The target is intestinal fatty acid-binding protein from Ciona, or possibly one domain of it.

Target sequence: MAKAVAGNWTLDRSENYDDFLKAAGMNSIKRAMAVKLGGSLSIENVGGKLKVKSVNGPKTKEREMPIGADFDDEGPGGGSARGRWVEEGDTMVGTFKTEKGKTFVMKREIVGGQLVQTMDFDGVVCKRYFNKK

Starting binder sequence: SISFKLSRKKMVIIAKIMKEKGASLEEIIDFFVEQNIQPGVSKEELREDLLKEMDKMVESDPELKKLMQ

Computed backbone of the complex, before any changes:
């Protein structure tokens, strides 16, 4: 579960990412940077916490997050959000509410050797596919 | 001699995107300042170093040079 998604991952391709970012309120310049520059994901499970370093376009973010307990984080588009990570079978699922009351769901699972990240913001869904480094 | 958090390659790509979307040089440099600022670094010194780096980027990339005219 959390062990399965651990590792260093490099973005392979995305589906509907521009529309997802637009729905999250990202302006056209920032969306173009995010789409063109790609990304990477480093995930560790350390003592029941998730340590995640993500590179999305020009931005690098690193954080330690509890599993099964609520915490505050930055939502899509930059505002604050609150929610938690849980293990649902073989999938890591993060469910968050933004300050404006919108729902953001992120799922990470292994499919065919790739890490598949599904993101749903207010009903707009994208997928990002990562290869193991 | 100042080390930038973003590689020159990434900065060239970003500058092209921003210029294609109508950003001014000032806006591009301001964005780079935000991405590279850290404690103990003067914004004025960082800005001057980034302007020099932009000159190098423009000289080294014909597409960027054309966009910046």
């Amino acid at each position: 579960m959390a062990k399965a998604v651990a590792g260093n991952w490099t973005l392979d391709r995305s589906e509907n990412y521009d529309d997802f970012l637009k729905a999250a309120g990202m302006n056209s310049i920032k969306r173009a940077m995010a789409v063109k520059l790609g990304g990477s994901l480093s995930i560790e499970n350390v003592g029941g916490k998730l340590k995640v370093k993500s590179v999305n376009g020009p931005k690098t973010k690193e954080r330690e997050m509890p599993i099964g307990a609520d915490f505050d984080d930055e939502g899509p588009g930059g505002g604050s959000a609150r929610g938690r990570w849980v293990e649902e079978g073989d999938t890591m699922v993060g469910t968050f509410k933004t300050e404006k009351g919108k729902t953001f769901v992120m799922k990470r699972e292994i499919v065919g050797g790739q890490l598949v990240q599904t993101m749903d913001f207010d009903g707009v869904v994208c997928k990002r596919y990562f290869n193991k480094k | 001699s100042i080390s930038f958090k973003l590689s020159r390659k990434k900065m060239v790509i970003i500058a092209k995107i921003m210029k294609e979307k109508g950003a001014s040089l000032e806006e591009i440099i301001d964005f780079f300042v935000e991405q590279n600022i850290q404690p103990g670094v003067s914004k004025e010194e960082l800005r001057e170093d980034l302007l020099k780096e932009m000159d190098k980027m423009v000289e080294s990339d014909p597409e960027l040079k054309k966009l910046m005219q």

Every structure and every effect on binding here is a computed prediction, not a measurement.

## Variant 1: I14Y, I17L

The I14Y/I17L mutant is predicted to bind less avidly than the running best, which is the starting design. In the binder's first helix, Ile14 rests against target Met33 and Leu37, and Ile17 against target Ala32, Met33 and Lys36. After the swaps, the binder cannot be placed reliably. A bulky phenol or leucine's different branching may fit this greasy patch poorly, and both swaps are dropped.

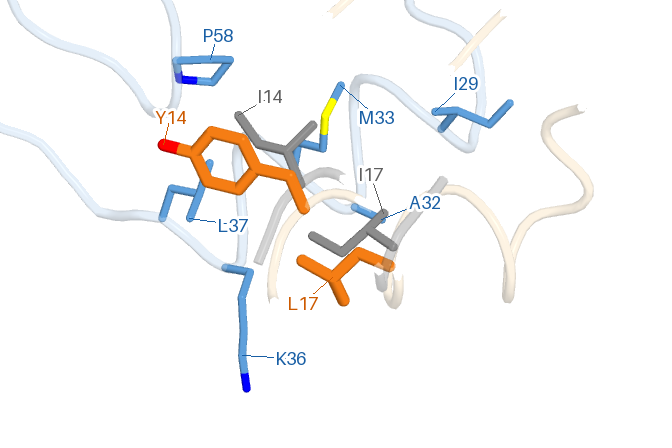
I14Y and I17L near target Ala32, Met33, Lys36 and Leu37, with old side chains gray, new ones orange and target residues blue. Throughout, dashed lines are the polar contacts of just the one model drawn; the text counts only contacts that most of the models share.

## Variant 2: K10I, Q35L

Here's the takeaway for K10I with Q35L: predicted binding deteriorates. Binder Lys10 lies against target Leu37, while Gln35, in the binder's second helix, only grazes target Pro58. Hydrophobic replacements look reasonable beside such partners, but the variant has no dependable pose, and the old contacts don't explain the loss.

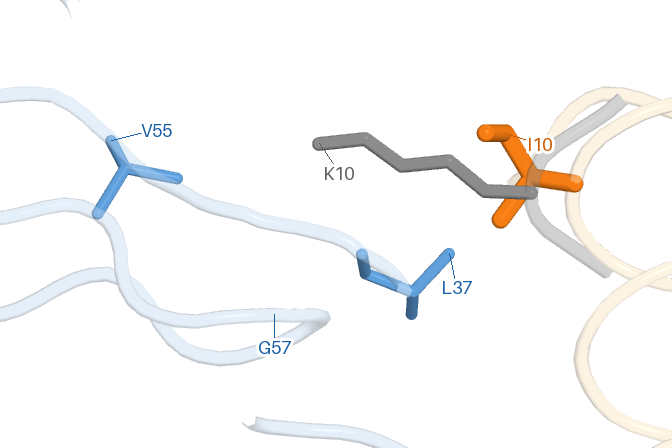
K10I beside target Leu37, Val55 and Gly57.

## Variant 3: L6I, F31Y

Our model estimates that L6I with F31Y diminishes binding. Binder Leu6, in a loop, touches target Pro58, and binder Phe31 spans target Met33 and Pro58. Where the new side chains sit is uncertain. Burying a tyrosine hydroxyl between nonpolar partners could be costly, though the reshaped loop residue may also matter. The starting design stays.

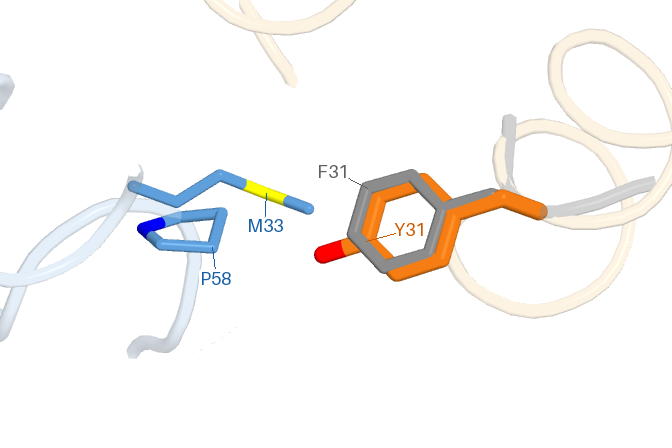
F31Y with target Met33 and Pro58.

## Variant 4: S3K, K21E

The S3K/K21E mutant is expected to bind more avidly than the running best. Binder position 3, in a loop, makes no lasting target contact either way. In the first helix, binder Lys21 touches target Ile29, whereas Glu21 reaches target Ala32 as well.

Elsewhere, binder Lys10 gains a hydrogen bond to the target's Gly57 backbone, binder Ile17 and Met18 pick up target Leu37 and Ile29 respectively, and binder Ile14 loses target Met33. An acid may suit this lysine-rich target site better than another lysine does, although neither swap is tested alone. Both carry forward.

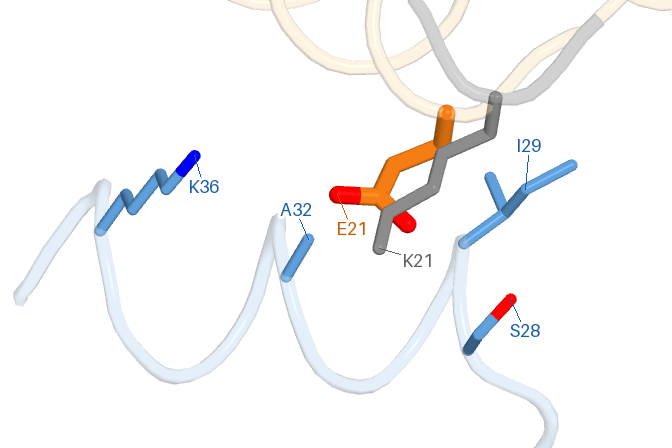
K21E among target Ser28, Ile29, Ala32 and Lys36.

## Variant 5: K10L, F31I, F32Y

For K10L, F31I and F32Y, the takeaway is that predicted binding improves greatly. The binder shifts on the target. Its position 10 trades the hydrogen bond to target Gly57 for packing against target Leu37. Binder Ile31 meets target Ile29, Lys30 and Met33, where Phe31 meets Met33 and Pro58. Binder Phe32 has no stable partner on the target, but Tyr32 covers target Met33, Leu37 and Pro58.

Binder Glu21 now touches and hydrogen-bonds to target Ser28, and binder Ile13 reaches target Lys36. In exchange, binder Ile14 and Ile17 draw away from target Leu37, and binder Met18 from target Ile29. Plausibly the smaller residue at 31 lets the neighboring ring settle onto the hydrophobic patch, but the credit belongs to the set. All three swaps are kept.

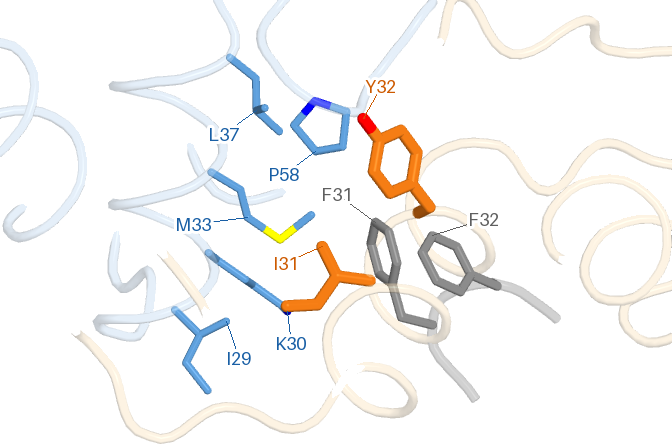
F31I and F32Y with target Ile29, Lys30, Met33, Leu37 and Pro58.

## Variant 6: I28Y, Y32V

Our model estimates that I28Y with Y32V sharply diminishes binding. Binder Ile28 and Tyr32 both press on target Met33, with the tyrosine extending to target Leu37 and Pro58. No convincing pose emerges after the swaps. Valine is probably too short to span that surface, and a ring at 28 may crowd it. Neither is kept.

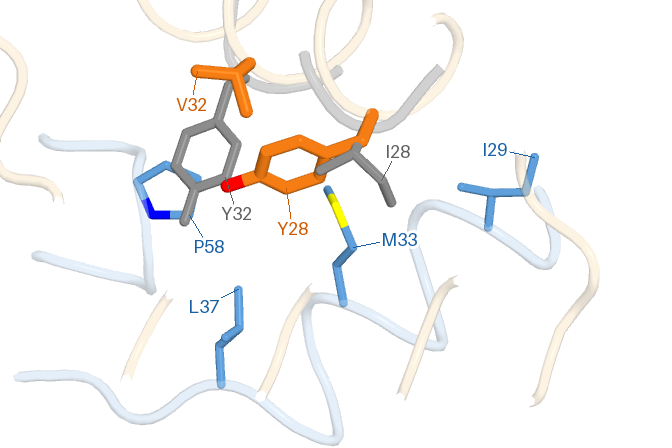
I28Y and Y32V near target Ile29, Met33, Leu37 and Pro58.

## Variant 7: E21Q, I28Q

The E21Q/I28Q mutant is predicted to bind far less avidly than the running best. Beforehand, binder Glu21 hydrogen-bonds to target Ser28 and touches target Ala32, while binder Ile28 meets target Met33. Afterward, the placement is unreliable. Glutamine can still hydrogen-bond, so the trouble may be the lost charge at 21 or a polar amide facing the target's methionine.

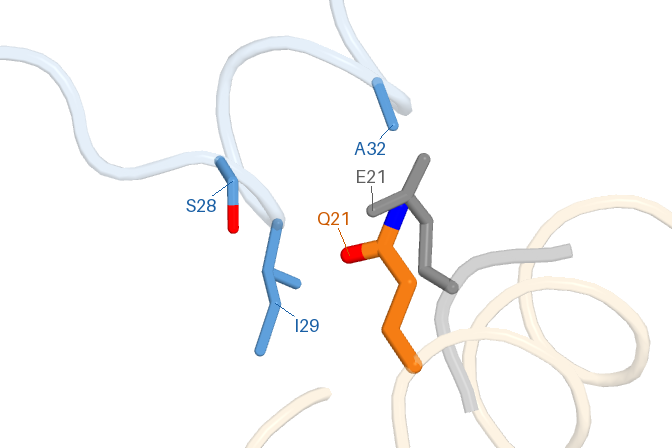
E21Q beside target Ser28, Ile29 and Ala32.

## Variant 8: I17M, Y32F, Q35D

Here's the takeaway for I17M, Y32F and Q35D: computed binding deteriorates badly. Binder Met17 and Phe32 keep their predecessors' partners. Binder Asp35 retains target Lys59, adds target Pro58 and forms a salt bridge with target Lys30, and binder Ile31 also gains target Pro58.

However, binder Glu34 loses its own bridge to target Lys30, and binder Glu21 lets go of target Ser28. The new salt bridge thus seems only to replace an existing one, while a hydrogen bond disappears. The set is discarded.

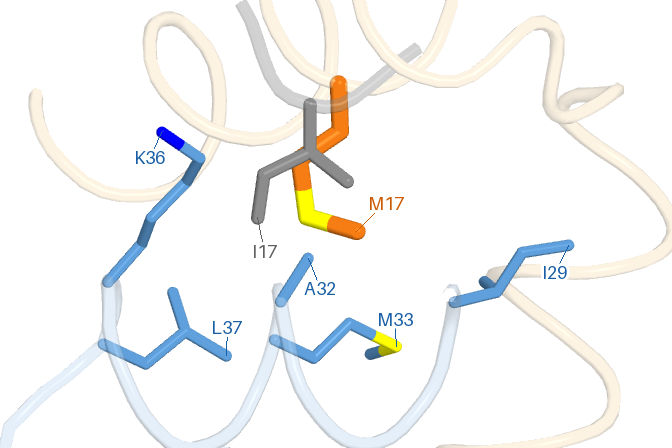
I17M among target Ala32, Met33, Lys36 and Leu37.

## Variant 9: I17L, I31Y, E34A

By our model's estimate, I17L, I31Y and E34A greatly diminish binding. Binder Ile17 and Ile31 both contact target Met33, the latter also touching target Ile29 and Lys30, and binder Glu34 pairs with that lysine. The variant's pose is unresolved, but alanine cannot form a salt bridge, and a ring at 31 may be too large for this arrangement.

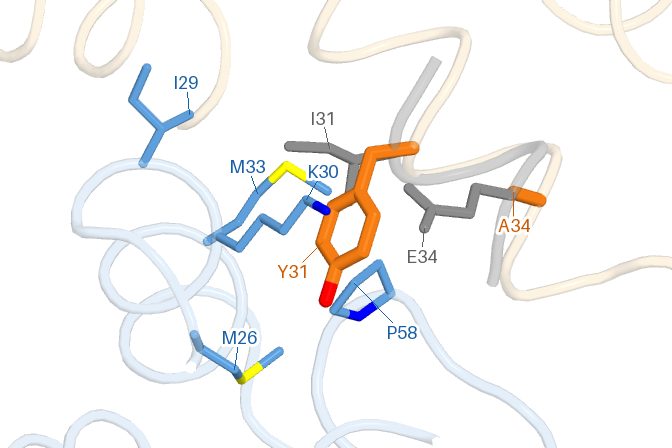
I31Y and E34A near target Ile29, Lys30, Met33 and Pro58.

## Variant 10: I14D, A23W

The I14D/A23W mutant is expected to bind much less avidly than the running best. Binder Ile14 only brushes target Leu37, and Ala23, in a binder loop, sits against target Ile29. No trustworthy pose remains. Tryptophan may not fit where a methyl group does, and aspartate, a poor helix former, could unsettle the first helix.

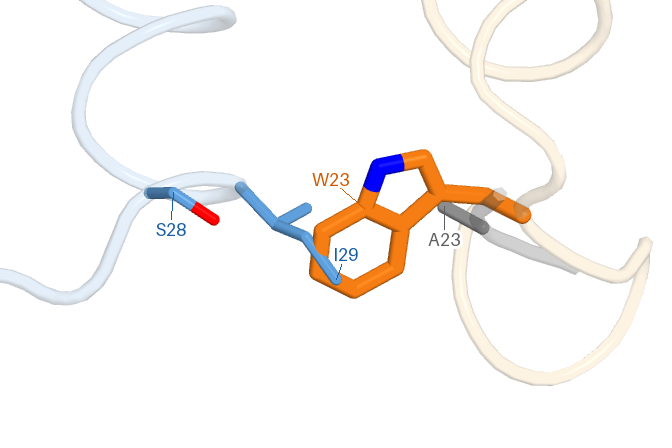
A23W near target Ser28 and Ile29, with the variant overlaid on the earlier design's pose.

## Variant 11: I13Q, Y32K

The takeaway for I13Q with Y32K is that predicted binding falls steeply. Binder Ile13 lies on target Lys36 and Leu37, and binder Tyr32 on target Met33, Leu37 and Pro58. The new contacts can't be assigned. Both swaps likely weaken the hydrophobic cover around target Leu37, and one adds positive charge near an already basic site.

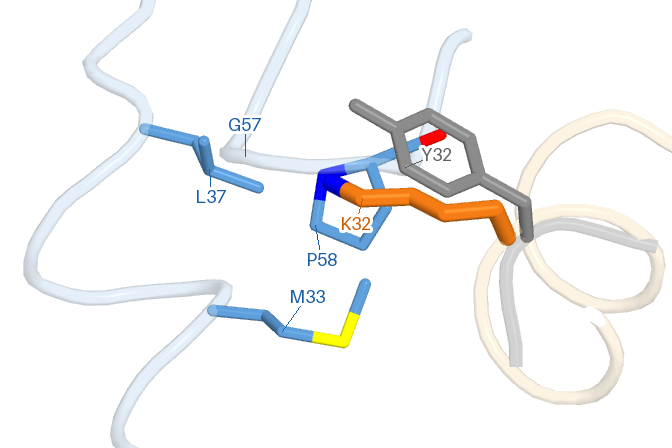
Y32K superimposed on the earlier design's pose, with target Met33, Leu37, Gly57 and Pro58.

## Variant 12: E20D, Q35D

Our model estimates that E20D with Q35D diminishes binding. In the first helix, binder Asp20 preserves Glu20's salt bridge to target Lys36. Binder Asp35 touches target Lys59, as Gln35 does, and adds target Pro58. These contacts don't account for the decline. One possibility is that two aspartates make the helices less stable. The running best is unchanged.

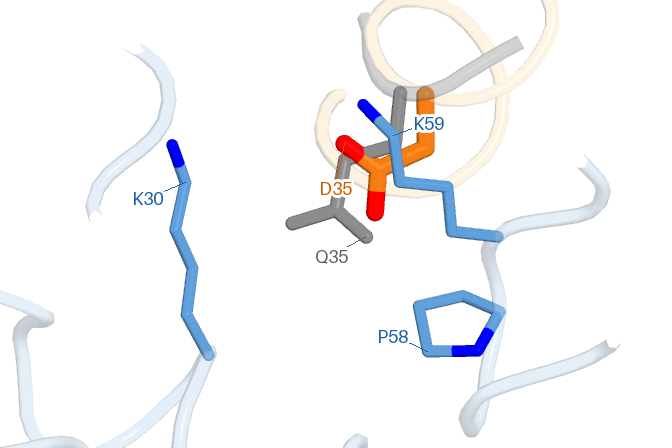
Q35D with target Lys30, Pro58 and Lys59.

## Variant 13: E21K, I31F, Y32F

The E21K/I31F/Y32F mutant is predicted to bind far less avidly than the running best. These swaps restore three starting residues, and as the pose shifts, their original contacts return. Binder Lys21 touches target Ile29 instead of Ser28 and Ala32. Binder Phe31 sits on target Met33 and Pro58, and binder Phe32 disengages.

Binder Ile14 regains target Met33 and Leu37, and binder Met18 regains target Ile29, but binder Ile13, Ala23 and Ile28 lose target Lys36, Ile29 and Met33 respectively. Since Phe32 stays engaged in variant 8, the missing hydroxyl alone probably doesn't cause the shift. Binder Leu10 is still present, so it appears unable to hold the newer pose without help.

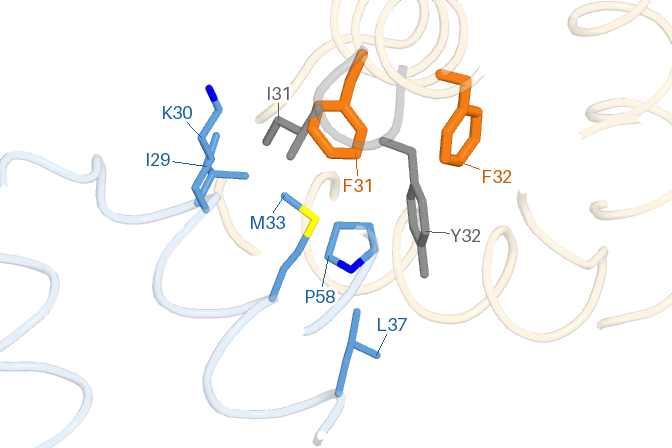
I31F and Y32F with target Ile29, Lys30, Met33, Leu37 and Pro58.

## Variant 14: L10F, E21L, E27D

Here's the takeaway for L10F, E21L and E27D: modelled binding deteriorates severely. Binder Leu10 contacts target Leu37, binder Glu21 contacts target Ser28 and Ala32, and Glu27, in the binder's second helix, skims target Ile29. The variant finds no clear placement. Leucine's side chain cannot hydrogen-bond to the serine, which may contribute, as may the extra bulk at 10.

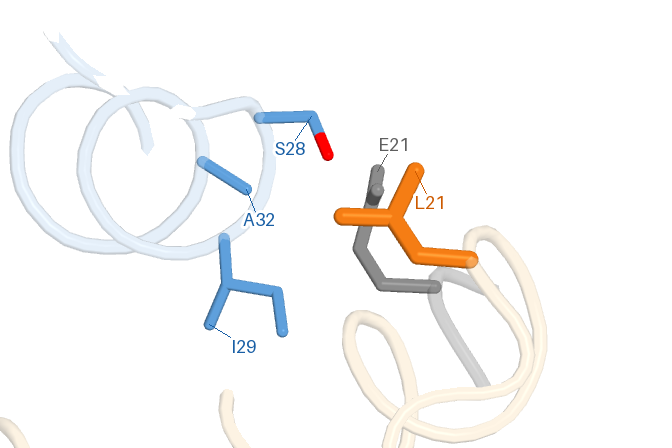
E21L beside target Ser28, Ile29 and Ala32.

## Variant 15: L10F, I28K, Q35R

Our model estimates that L10F, I28K and Q35R cut binding substantially. Binder Leu10, Ile28 and Gln35 rest on target Leu37, Met33 and Lys59 respectively, but their replacements can't be located with confidence. Two added positive charges may be repelled by target Lys30 and Lys59, and lysine is likely a poor substitute for isoleucine against methionine. None carries forward.

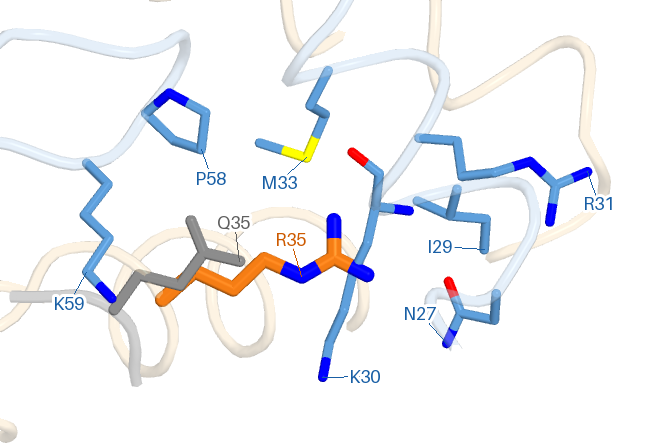
Q35R overlaid on the earlier design's pose, with target residues including Lys30, Arg31, Pro58 and Lys59.

## Variant 16: V41F, M57L

The V41F/M57L mutant is expected to bind more avidly than the running best. Binder position 41 lies in a loop and position 57 in the third helix, and neither touches the target consistently before or after. Contacts therefore don't explain the gain. Better packing within the binder might steady its binding face, but that is a guess. Both swaps join the running best.

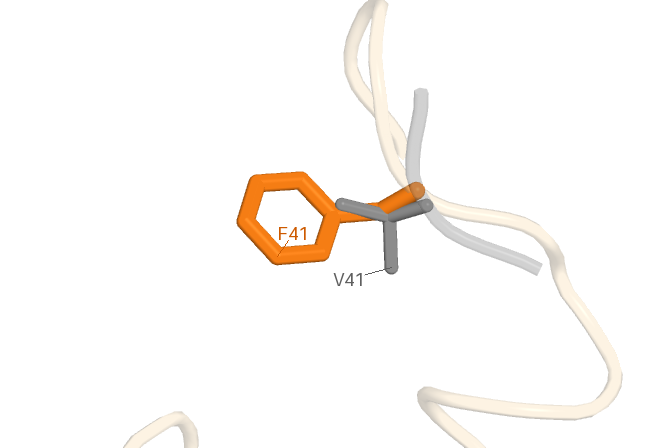
V41F, with no target residue near enough to be drawn.

## Variant 17: E20L, A23Q

For E20L with A23Q, the takeaway is a large drop in predicted binding. Binder Glu20 forms a salt bridge with target Lys36, which leucine cannot do, and binder Ala23 nestles against target Ile29. The resulting pose is uncertain. Glutamine, like tryptophan earlier, may overfill position 23, though each comes with a second swap that could be responsible.

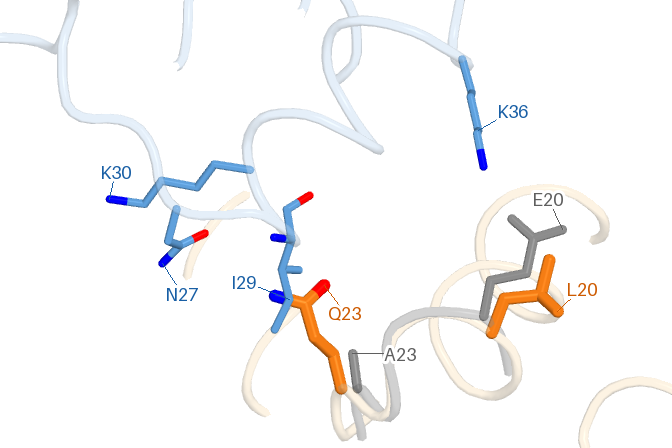
E20L and A23Q laid over the earlier design's pose, with target Asn27, Ile29, Lys30 and Lys36.

## Variant 18: I31L, N36G

Our model estimates that I31L with N36G strongly diminishes binding. Binder Leu31 keeps target Ile29, Lys30 and Met33 as partners. In the second helix, binder Asn36 hydrogen-bonds to the backbone of target Pro58 and Thr60, whereas Gly36 offers only a backbone-to-backbone bond with Pro58.

Binder Tyr32 and Gln35 gain target Leu37 and Pro58 respectively, apparently without compensating. The lost amide and glycine's flexibility seem the likelier causes, although altered branching at 31 can't be excluded.

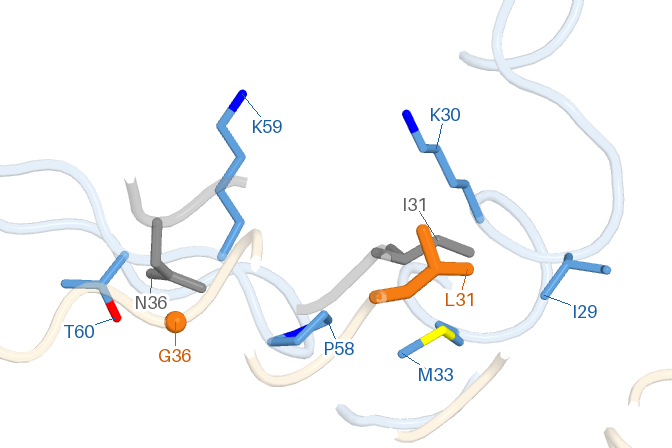
I31L and N36G with target Ile29, Lys30, Met33, Pro58 and Thr60.

## Variant 19: I17M, I31S

The I17M/I31S mutant is predicted to bind much less avidly than the running best. Between them, binder Ile17 and Ile31 cover target Ile29, Lys30, Ala32, Met33 and Lys36, and the variant has no reliable pose. Methionine preserves position 17's contacts in variant 8, which casts suspicion on the small, polar serine. That variant also fares badly, though, so I17M isn't cleared.

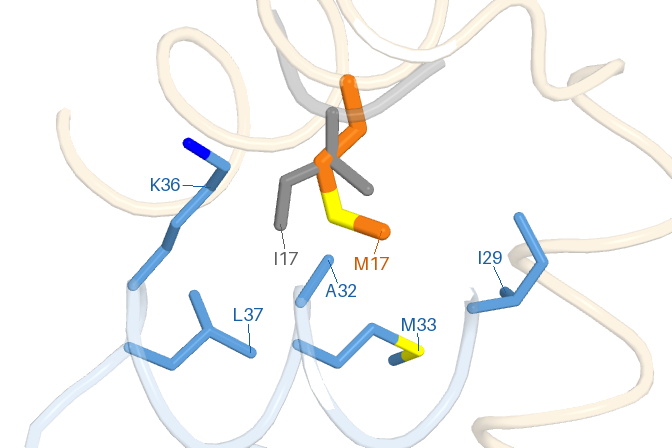
I17M near target Ile29, Ala32, Met33, Lys36 and Leu37.

## What the predictions favor

The overall best is variant 16, which carries S3K, K10L, K21E, F31I, F32Y, V41F and M57L. It is predicted to bind far better than the start, with a confidently modelled interface.

Final binder sequence: SIKFKLSRKLMVIIAKIMKEEGASLEEIIDIYVEQNIQPGFSKEELREDLLKEMDKLVESDPELKKLMQ

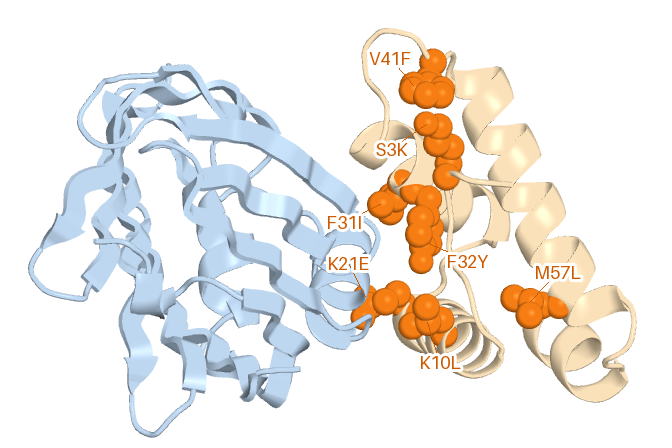
The final complex, with the target pale blue, the binder pale orange and side chains that differ from the start as orange spheres.

Because the swaps come in groups, preferences at single positions are inferences. The predictions favor a hydrophobic binder face around target Ile29, Met33 and Leu37: leucine at 10, isoleucines at 13, 17, 28 and 31, and a small alanine at 23. They especially favor the arrangement with aliphatic Ile31 beside aromatic Tyr32 on the binder, where the ring spans target Met33 and Pro58.

Around that core, they favor specific polar partners: binder Glu20 for target Lys36, binder Glu21 for target Ser28, binder Gln35 against target Lys59, and binder Asn36 for the backbone of target Pro58 and Thr60. Binder Phe41 and Leu57 appear to help indirectly as a pair.

They argue against polar or charged residues in the hydrophobic face, rings at binder positions 10, 14, 23, 28 or 31, added positive charge facing the target's lysines, and shortening or removing the polar side chains at the rim.